Q: A lone tryptophan on this minibinder nestles among leucine, isoleucine and valine side chains of its target, L1 transposable element RRM domain-containing protein.

The target sequence, possibly one domain of the protein, is: MKERNKEIEDSLIQLEMDRASFYLTFQNVVETKEEDLATVMAEMIAEVLQRDKREIINKLDDVYRVYTNYVRRYRLLKEVHVRFSRKKVRDIIYKITRDELMTYKGKEIITLKQIPKRV

The 78-residue starting binder is: SKKRERRMEKESRAFRQELAELMWENGEENDLVDELRRIGRAAKRSVSNEKEALRYLKKGRRKLAETKAEIAELKAAQ

Modelled complex:
Amino acid sequence: MKERNKEIEDSLIQLEMDRASFYLTFQNVVETKEEDLATVMAEMIAEVLQRDKREIINKLDDVYRVYTNYVRRYRLLKEVHVRFSRKKVRDIIYKITRDELMTYKGKEIITLKQIPKRV
Amino acid sequence: SKKRERRMEKESRAFRQELAELMWENGEENDLVDELRRIGRAAKRSVSNEKEALRYLKKGRRKLAETKAEIAELKAAQ
Repeated sequence: MKERNKEIEDSLIQLEMDRASFYLTFQNVVETKEEDLATVMAEMIAEVLQRDKREIINKLDDVYRVYTNYVRRYRLLKEVHVRFSRKKVRDIIYKITRDELMTYKGKEIITLKQIPKRV
Repeated sequence: SKKRERRMEKESRAFRQELAELMWENGEENDLVDELRRIGRAAKRSVSNEKEALRYLKKGRRKLAETKAEIAELKAAQ
């Protein structure tokens, strides 16, 4: 019974870690009224990589903002979550964007890995 | 002094750009690029000290060439 519960918990952690491995979070991306977020993020990433944004846009499976009560209440960073098509693409982009300064509309952009809340 | 720093910034950026190109074109090959990333960050931090920045860039370019050769050999083995 105790051994089975640990196996289930470990499996859930692995599934959450696997899902998170496709994502990056970007902080300080200023919100604009008519933003095309996928294009904005593709342009920022392409600029850091010095690549055409058309090469990057295809590798972004999903791009969206997260608006939690915590973020809204404390007027903190409005995070942008990006799901990449491949884990290797996410990993390469993480390494490059952590090593280079990214800016958007005068703000320094911070790139973070997603960490499942399971401690 | 500032002219030299701007030159070091440009050379450091050129190295880091070449590293980013290698990473993007070849995918991530285990830990082959980790040392290169560390050298690139060190060179970037050192741009105000030309002697130190050049030391890191010389080391980095040598290791970059070695890494490119290693990747080419791995691909040829396939």

What surrounds that tryptophan?

A: Every structure and change in binding here is a computational prediction, with no measurement behind it. Trp24, on the binder's first helix, lies against the target's Leu49, Ile56, Val89 and Ile93, along with Arg51 and Lys59. Around it, the first helix forms salt bridges with the target's Arg51 and Glu100, and the second with Lys95 and Asp99.

Q: What does the swap R16Y do?

A: The binder's Arg16, on the first helix, rests against the target's Glu100 and forms a salt bridge with it. Predicted binding is far weaker with tyrosine, so the starting design remains the current lead. The mutant cannot be placed reliably on the target, leaving its contacts unknown. Losing the charge pair is a plausible cause, though the bulky ring may also fit badly.

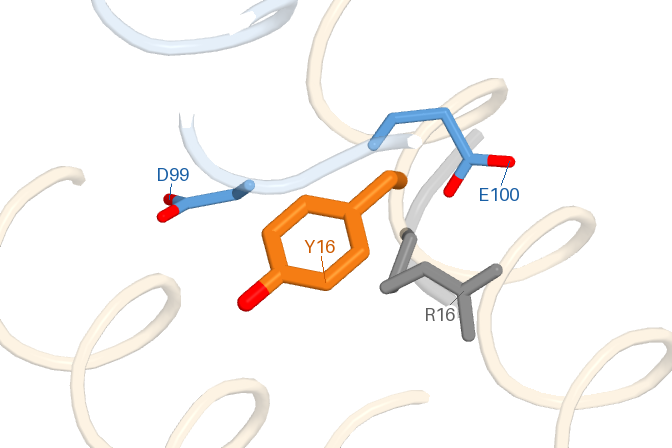
R16Y is shown near the target's Asp99 and Glu100, with the old side chain gray, the new one orange and target residues blue. Here and below, any dashes link polar atoms that lie close in one sampled model; a bond that most other predictions lack is treated as absent in the text.

Q: How about E21D?

A: Glu21, also on the binder's first helix, makes a salt bridge with the target's Arg51. The mutant is a far better predicted binder and becomes the current lead. Asp21 makes the same bridge, so the contacts alone don't explain the gain. A side chain shorter by one carbon may meet Arg51 at a more comfortable distance, or give up less freedom in doing so.

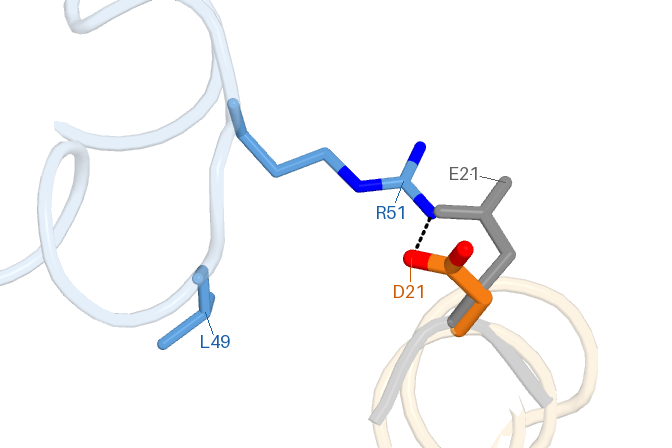
E21D is shown with the target's Leu49 and Arg51.

Q: With Asp21 in place, what happens with A20I?

A: Ala20 sits on the binder's first helix against the target's Ile96. Predicted binding is stronger, and the swap is carried forward. Ile20 keeps that contact and also reaches the target's Leu49, probably filling hydrophobic space that alanine's methyl group leaves open. Elsewhere, the binder's Glu29 loses its contact with the target's Asp91, which may ease repulsion between their negative charges.

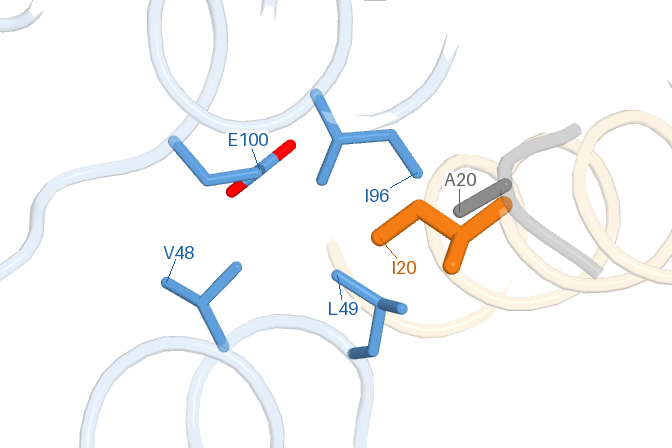
A20I appears among the target's Val48, Leu49, Ile96 and Glu100.

Q: And G27P?

A: Gly27, in the loop after the binder's first helix, only grazes the target's Ile92. Proline is expected to help, and it joins Asp21 and Ile20 in the current lead. Pro27 itself just brushes the target's Arg86, Lys88 and Ile92, but the binder's Met23 gains packing against Ile92 and Lys95, and its Trp24 against Glu55. Glycine is unusually flexible, so replacing it may steady the loop and settle the neighbouring helix.

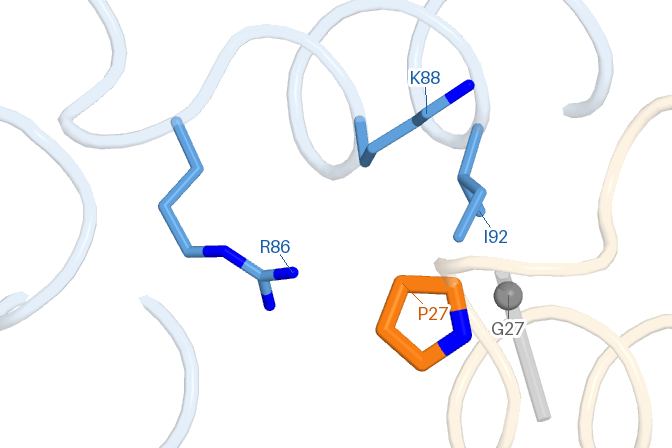
G27P is drawn with the target's Arg86, Lys88 and Ile92.

Q: What if D21N takes the charge off position 21?

A: The binder's Asp21 is paired with the positive charge of the target's Arg51. Predicted binding is about the same with asparagine, and the current lead keeps aspartate. Asn21 hydrogen-bonds to Arg51 instead. Since the two residues are similar in size, the earlier gain over glutamate seems to come from a short polar side chain, with the charge optional.

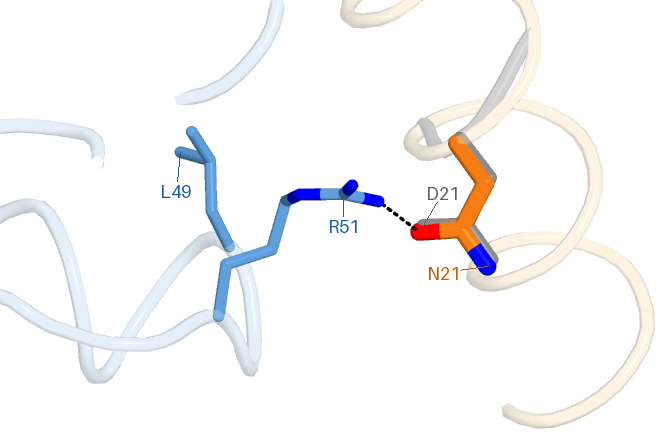
D21N is shown beside the target's Leu49 and Arg51.

Q: How does R41H fare?

A: Arg41, on the binder's second helix, lies against the target's Asp99 in a salt bridge. The mutant is neither a better nor a poorer predicted binder, so Arg41 stays. His41 has no lasting contact with the target. The bridge may be dispensable because the binder's Arg37 also pairs with Asp99.

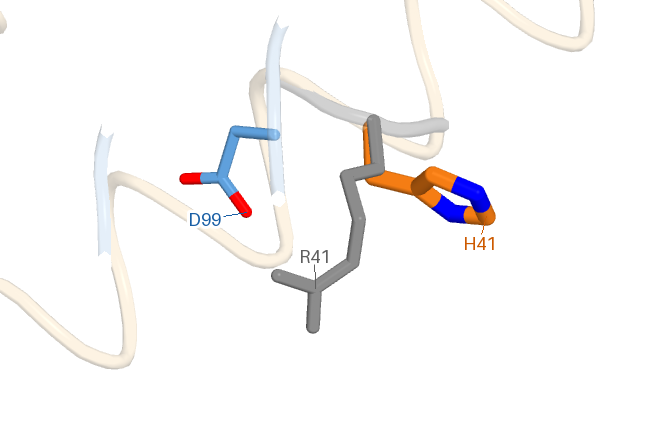
R41H is drawn with the target's Asp99.

Q: What comes of P27M, back in the loop?

A: The binder's Pro27 lightly touches the target's Arg86, Lys88 and Ile92. Methionine leaves predicted binding essentially unchanged and is not adopted. Met27 settles against the target's Val89 and Ile92, while the binder's Trp24 loses its packing with Glu55. These changes may offset each other, or simply having something other than glycine here may be what counts.

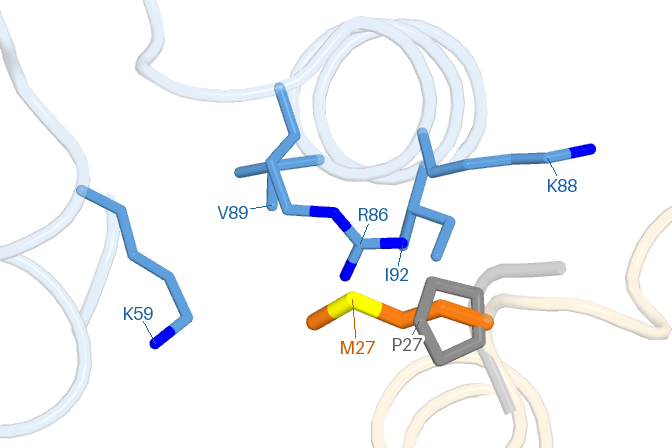
P27M appears with the target's Lys59, Arg86, Lys88, Val89 and Ile92.

Q: What about R37G?

A: Arg37, on the binder's second helix, forms a salt bridge with the target's Asp99 and lies along Lys95, close to its like charge. This swap is expected to hurt, so the current lead stands. Gly37 makes no steady contact. The binder's Arg13 and Lys44 lose hydrogen bonds to the target's backbone, and its Asn30 trades a backbone hydrogen bond with Lys95 for packing, although its Arg16 gains a bond to the backbone of Ile96. The cost probably combines lost contacts with glycine's tendency to loosen a helix.

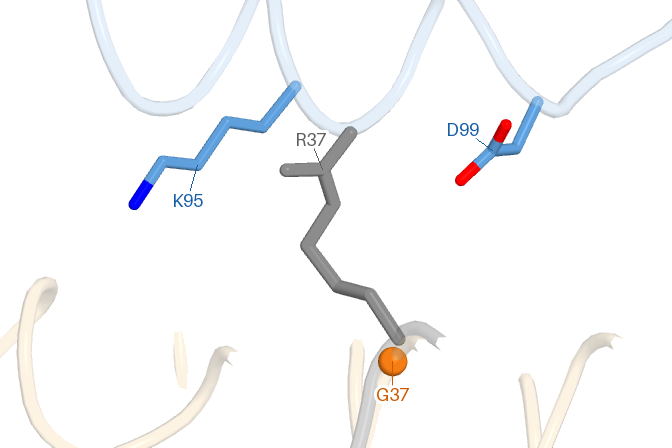
R37G is shown with the target's Lys95 and Asp99.

Q: What is the effect of N30E?

A: Asn30, early in the binder's second helix, has a backbone hydrogen bond with the target's Lys95. Predicted binding hardly moves, and Asn30 is retained. Glu30 forms salt bridges with the target's Lys88 and Lys95 and leans on Lys88 and Ile92, but it also comes near the negative Asp91. Meanwhile the binder's Met23 loses contact with Lys95, and its Arg13 gains contact with Glu100. Repulsion and lost packing may cancel what the new bridges offer.

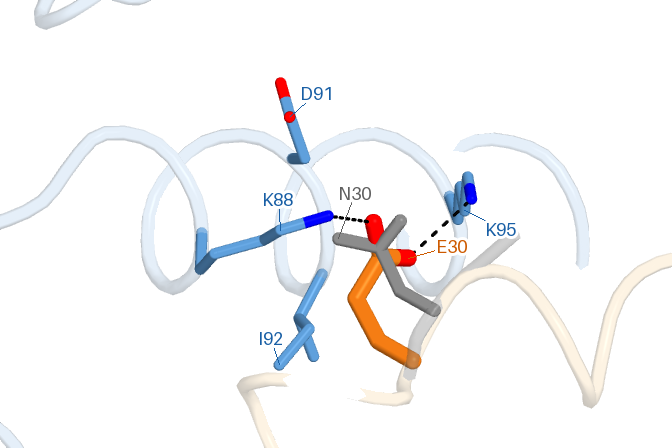
N30E appears among the target's Lys88, Asp91, Ile92 and Lys95.

Q: E52K reverses a charge. What follows?

A: Glu52 is on the binder's third helix and has no stable contact with the target. The mutant is an equally good predicted binder, near enough, and the current lead is unchanged. Lys52 makes no stable contact either, so the position is probably too remote for its charge to matter.

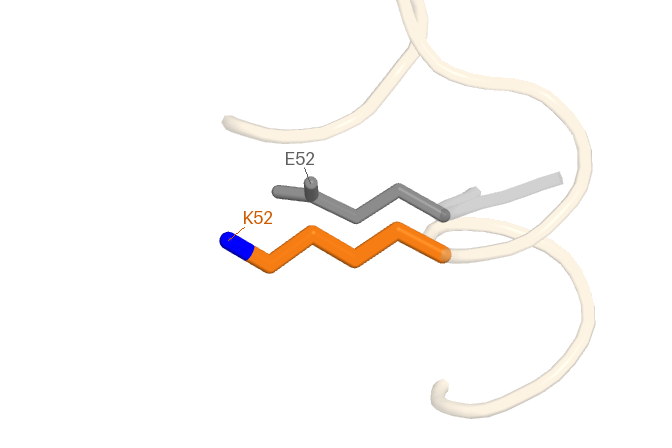
E52K is shown with no target residue close enough to draw.

Q: And D31N?

A: Asp31, on the binder's second helix, only skims the target's Lys95. The swap is expected to make little difference and is left out. Asn31 hydrogen-bonds to Lys95, while the binder's Arg41 stops packing against Asp99. Exchanging a loose charge attraction for a hydrogen bond may be a roughly even trade.

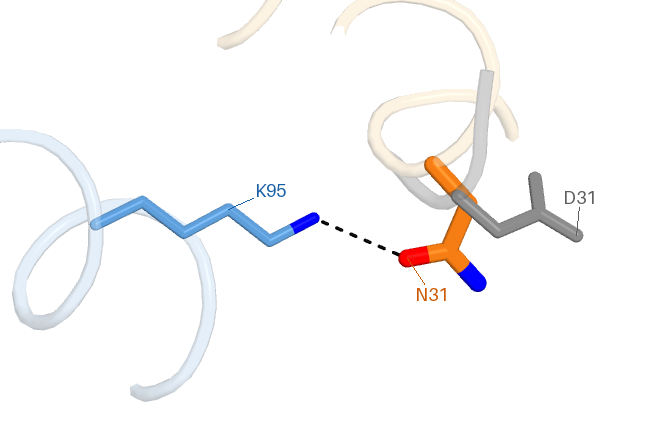
D31N is drawn beside the target's Lys95.

Q: How does P27V compare with the current lead?

A: The binder's Pro27 has only its glancing contacts with the target's Arg86, Lys88 and Ile92. Predicted binding is comparable with valine, so proline stays. Val27 sits more firmly against Lys88 and Ile92, and the binder's Trp24 again loses its packing with Glu55. Proline's ring is apparently not required for the advantage over glycine.

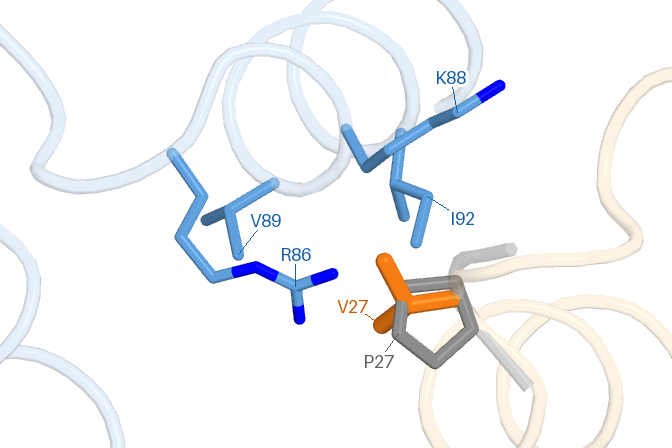
P27V is shown with the target's Arg86, Lys88, Val89 and Ile92.

Q: What happens when M23A shortens a side chain?

A: Met23, on the binder's first helix, lies across the target's Ile92, Lys95 and Ile96. Predicted binding holds about level, and the current lead keeps methionine. Ala23 touches only Ile92. The binder also loses Trp24's packing with Glu55, Asn30's backbone bond with Lys95 and Arg37's bridge to Asp99, while its Asp31 gains a bridge to Lys95 and its Arg13 meets Glu100. Those gains may compensate, but the contacts don't clearly explain why so much loss is tolerated.

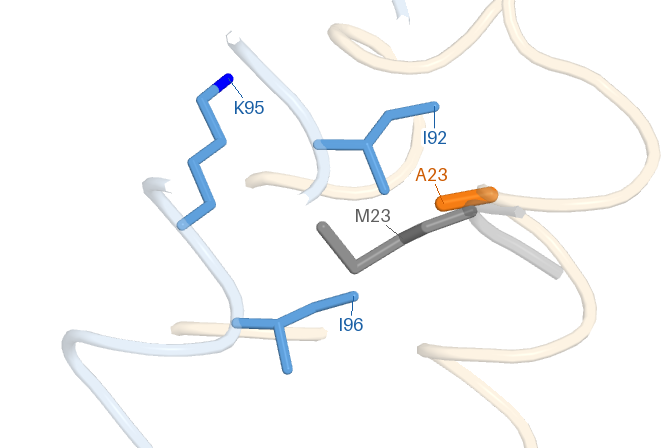
M23A appears with the target's Ile92, Lys95 and Ile96.

Q: What does E28D do?

A: Glu28, in the binder's loop, forms a salt bridge with the target's Arg86. There is no appreciable change in predicted binding, so Glu28 remains. Asp28 keeps the bridge, while the binder's Arg13 loses its hydrogen bond to the backbone of Val48. A loop may adjust to either side-chain length more easily than the helix at position 21 can.

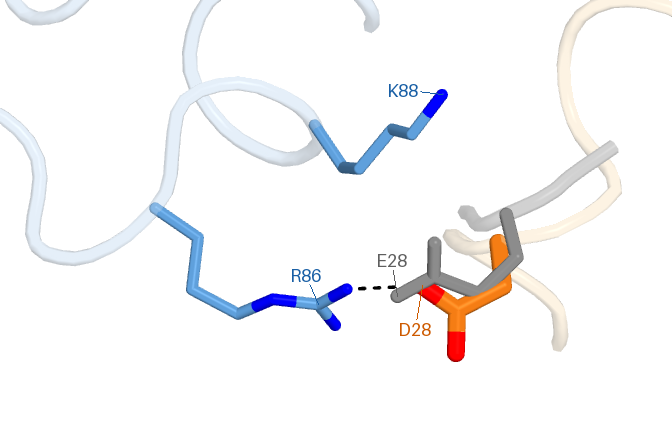
E28D is drawn with the target's Arg86 and Lys88.

Q: And an aromatic ring in the loop, with P27Y?

A: The binder's Pro27 sits just within reach of the target's Arg86, Lys88 and Ile92. Tyrosine is expected neither to help nor to hurt, and is not carried forward. Tyr27 rests on the target's Lys88, Val89 and Ile92. The binder's Ile20 gains contact with Glu100, and its Arg13 loses the bond to Val48. With proline, methionine, valine and tyrosine all faring alike, reduced backbone freedom is a likelier explanation than any particular packing.

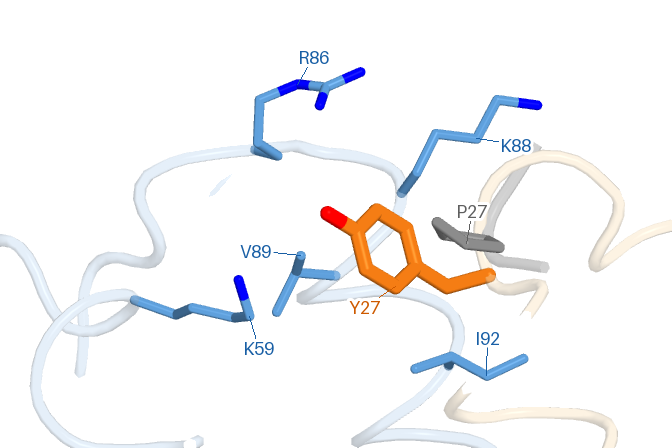
P27Y appears with the target's Lys59, Arg86, Lys88, Val89 and Ile92.

Q: How about R13N?

A: Arg13, on the binder's first helix, hydrogen-bonds to the backbone of the target's Val48. Predicted binding is much the same, and the current lead stays as it is. Asn13 has no persistent contact with the target, which suggests that the bond contributes little, perhaps because water can take its place.

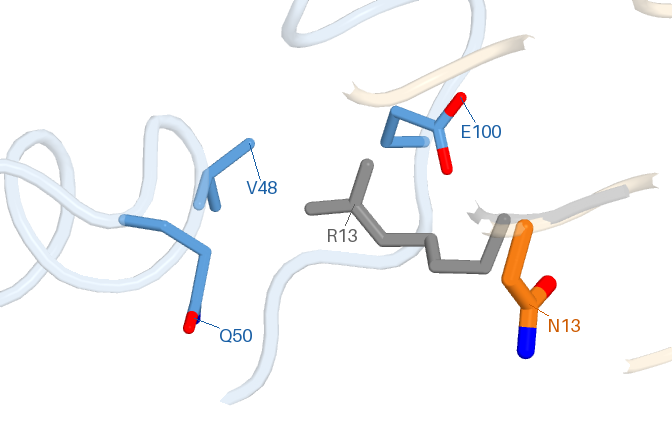
R13N is shown with the target's Val48, Gln50 and Glu100.

Q: Which design is best overall?

A: The one carrying E21D, A20I and G27P, which is a far better predicted binder than the start and has a confidently modelled interface.

Its sequence is: SKKRERRMEKESRAFRQELIDLMWENPEENDLVDELRRIGRAAKRSVSNEKEALRYLKKGRRKLAETKAEIAELKAAQ

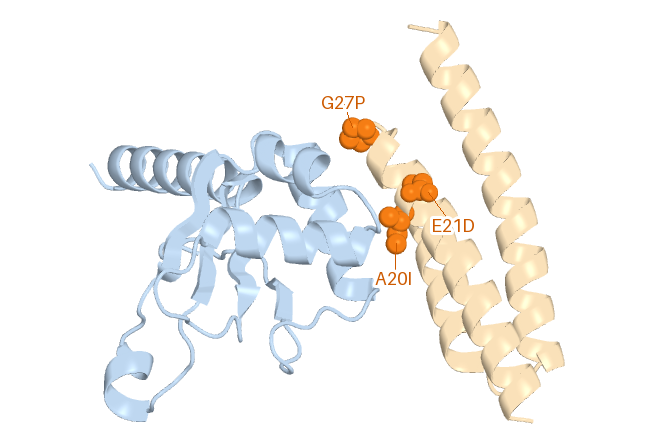
The whole final complex is shown with the target pale blue, the binder pale orange and the side chains changed by A20I, E21D and G27P as orange spheres.

Q: So what does this target want from a binder?

A: The predictions favor a hydrophobic centre, with the binder's Ile20 spanning the target's Leu49 and Ile96 and its Trp24 lodged alongside. Trp24 is never swapped, so its importance is inferred from its contacts, while the neighbouring Met23 can shrink to alanine.

Around that centre, they favor a short polar side chain, aspartate or asparagine, at binder position 21 facing the target's Arg51. They also favor arginines at binder positions 16 and 37, facing the acidic Glu100 and Asp99, though each is compared with only one replacement. Loop position 27 accepts side chains of quite different shapes.

The choices to avoid, by these predictions, are tyrosine at 16, glycine at 27 or 37, the small alanine at 20 and the longer glutamate at 21. Adding or removing polar contacts at binder positions 13, 30, 31 and 41 leaves predicted binding about level, so an extra contact is not in itself a sign of a better design.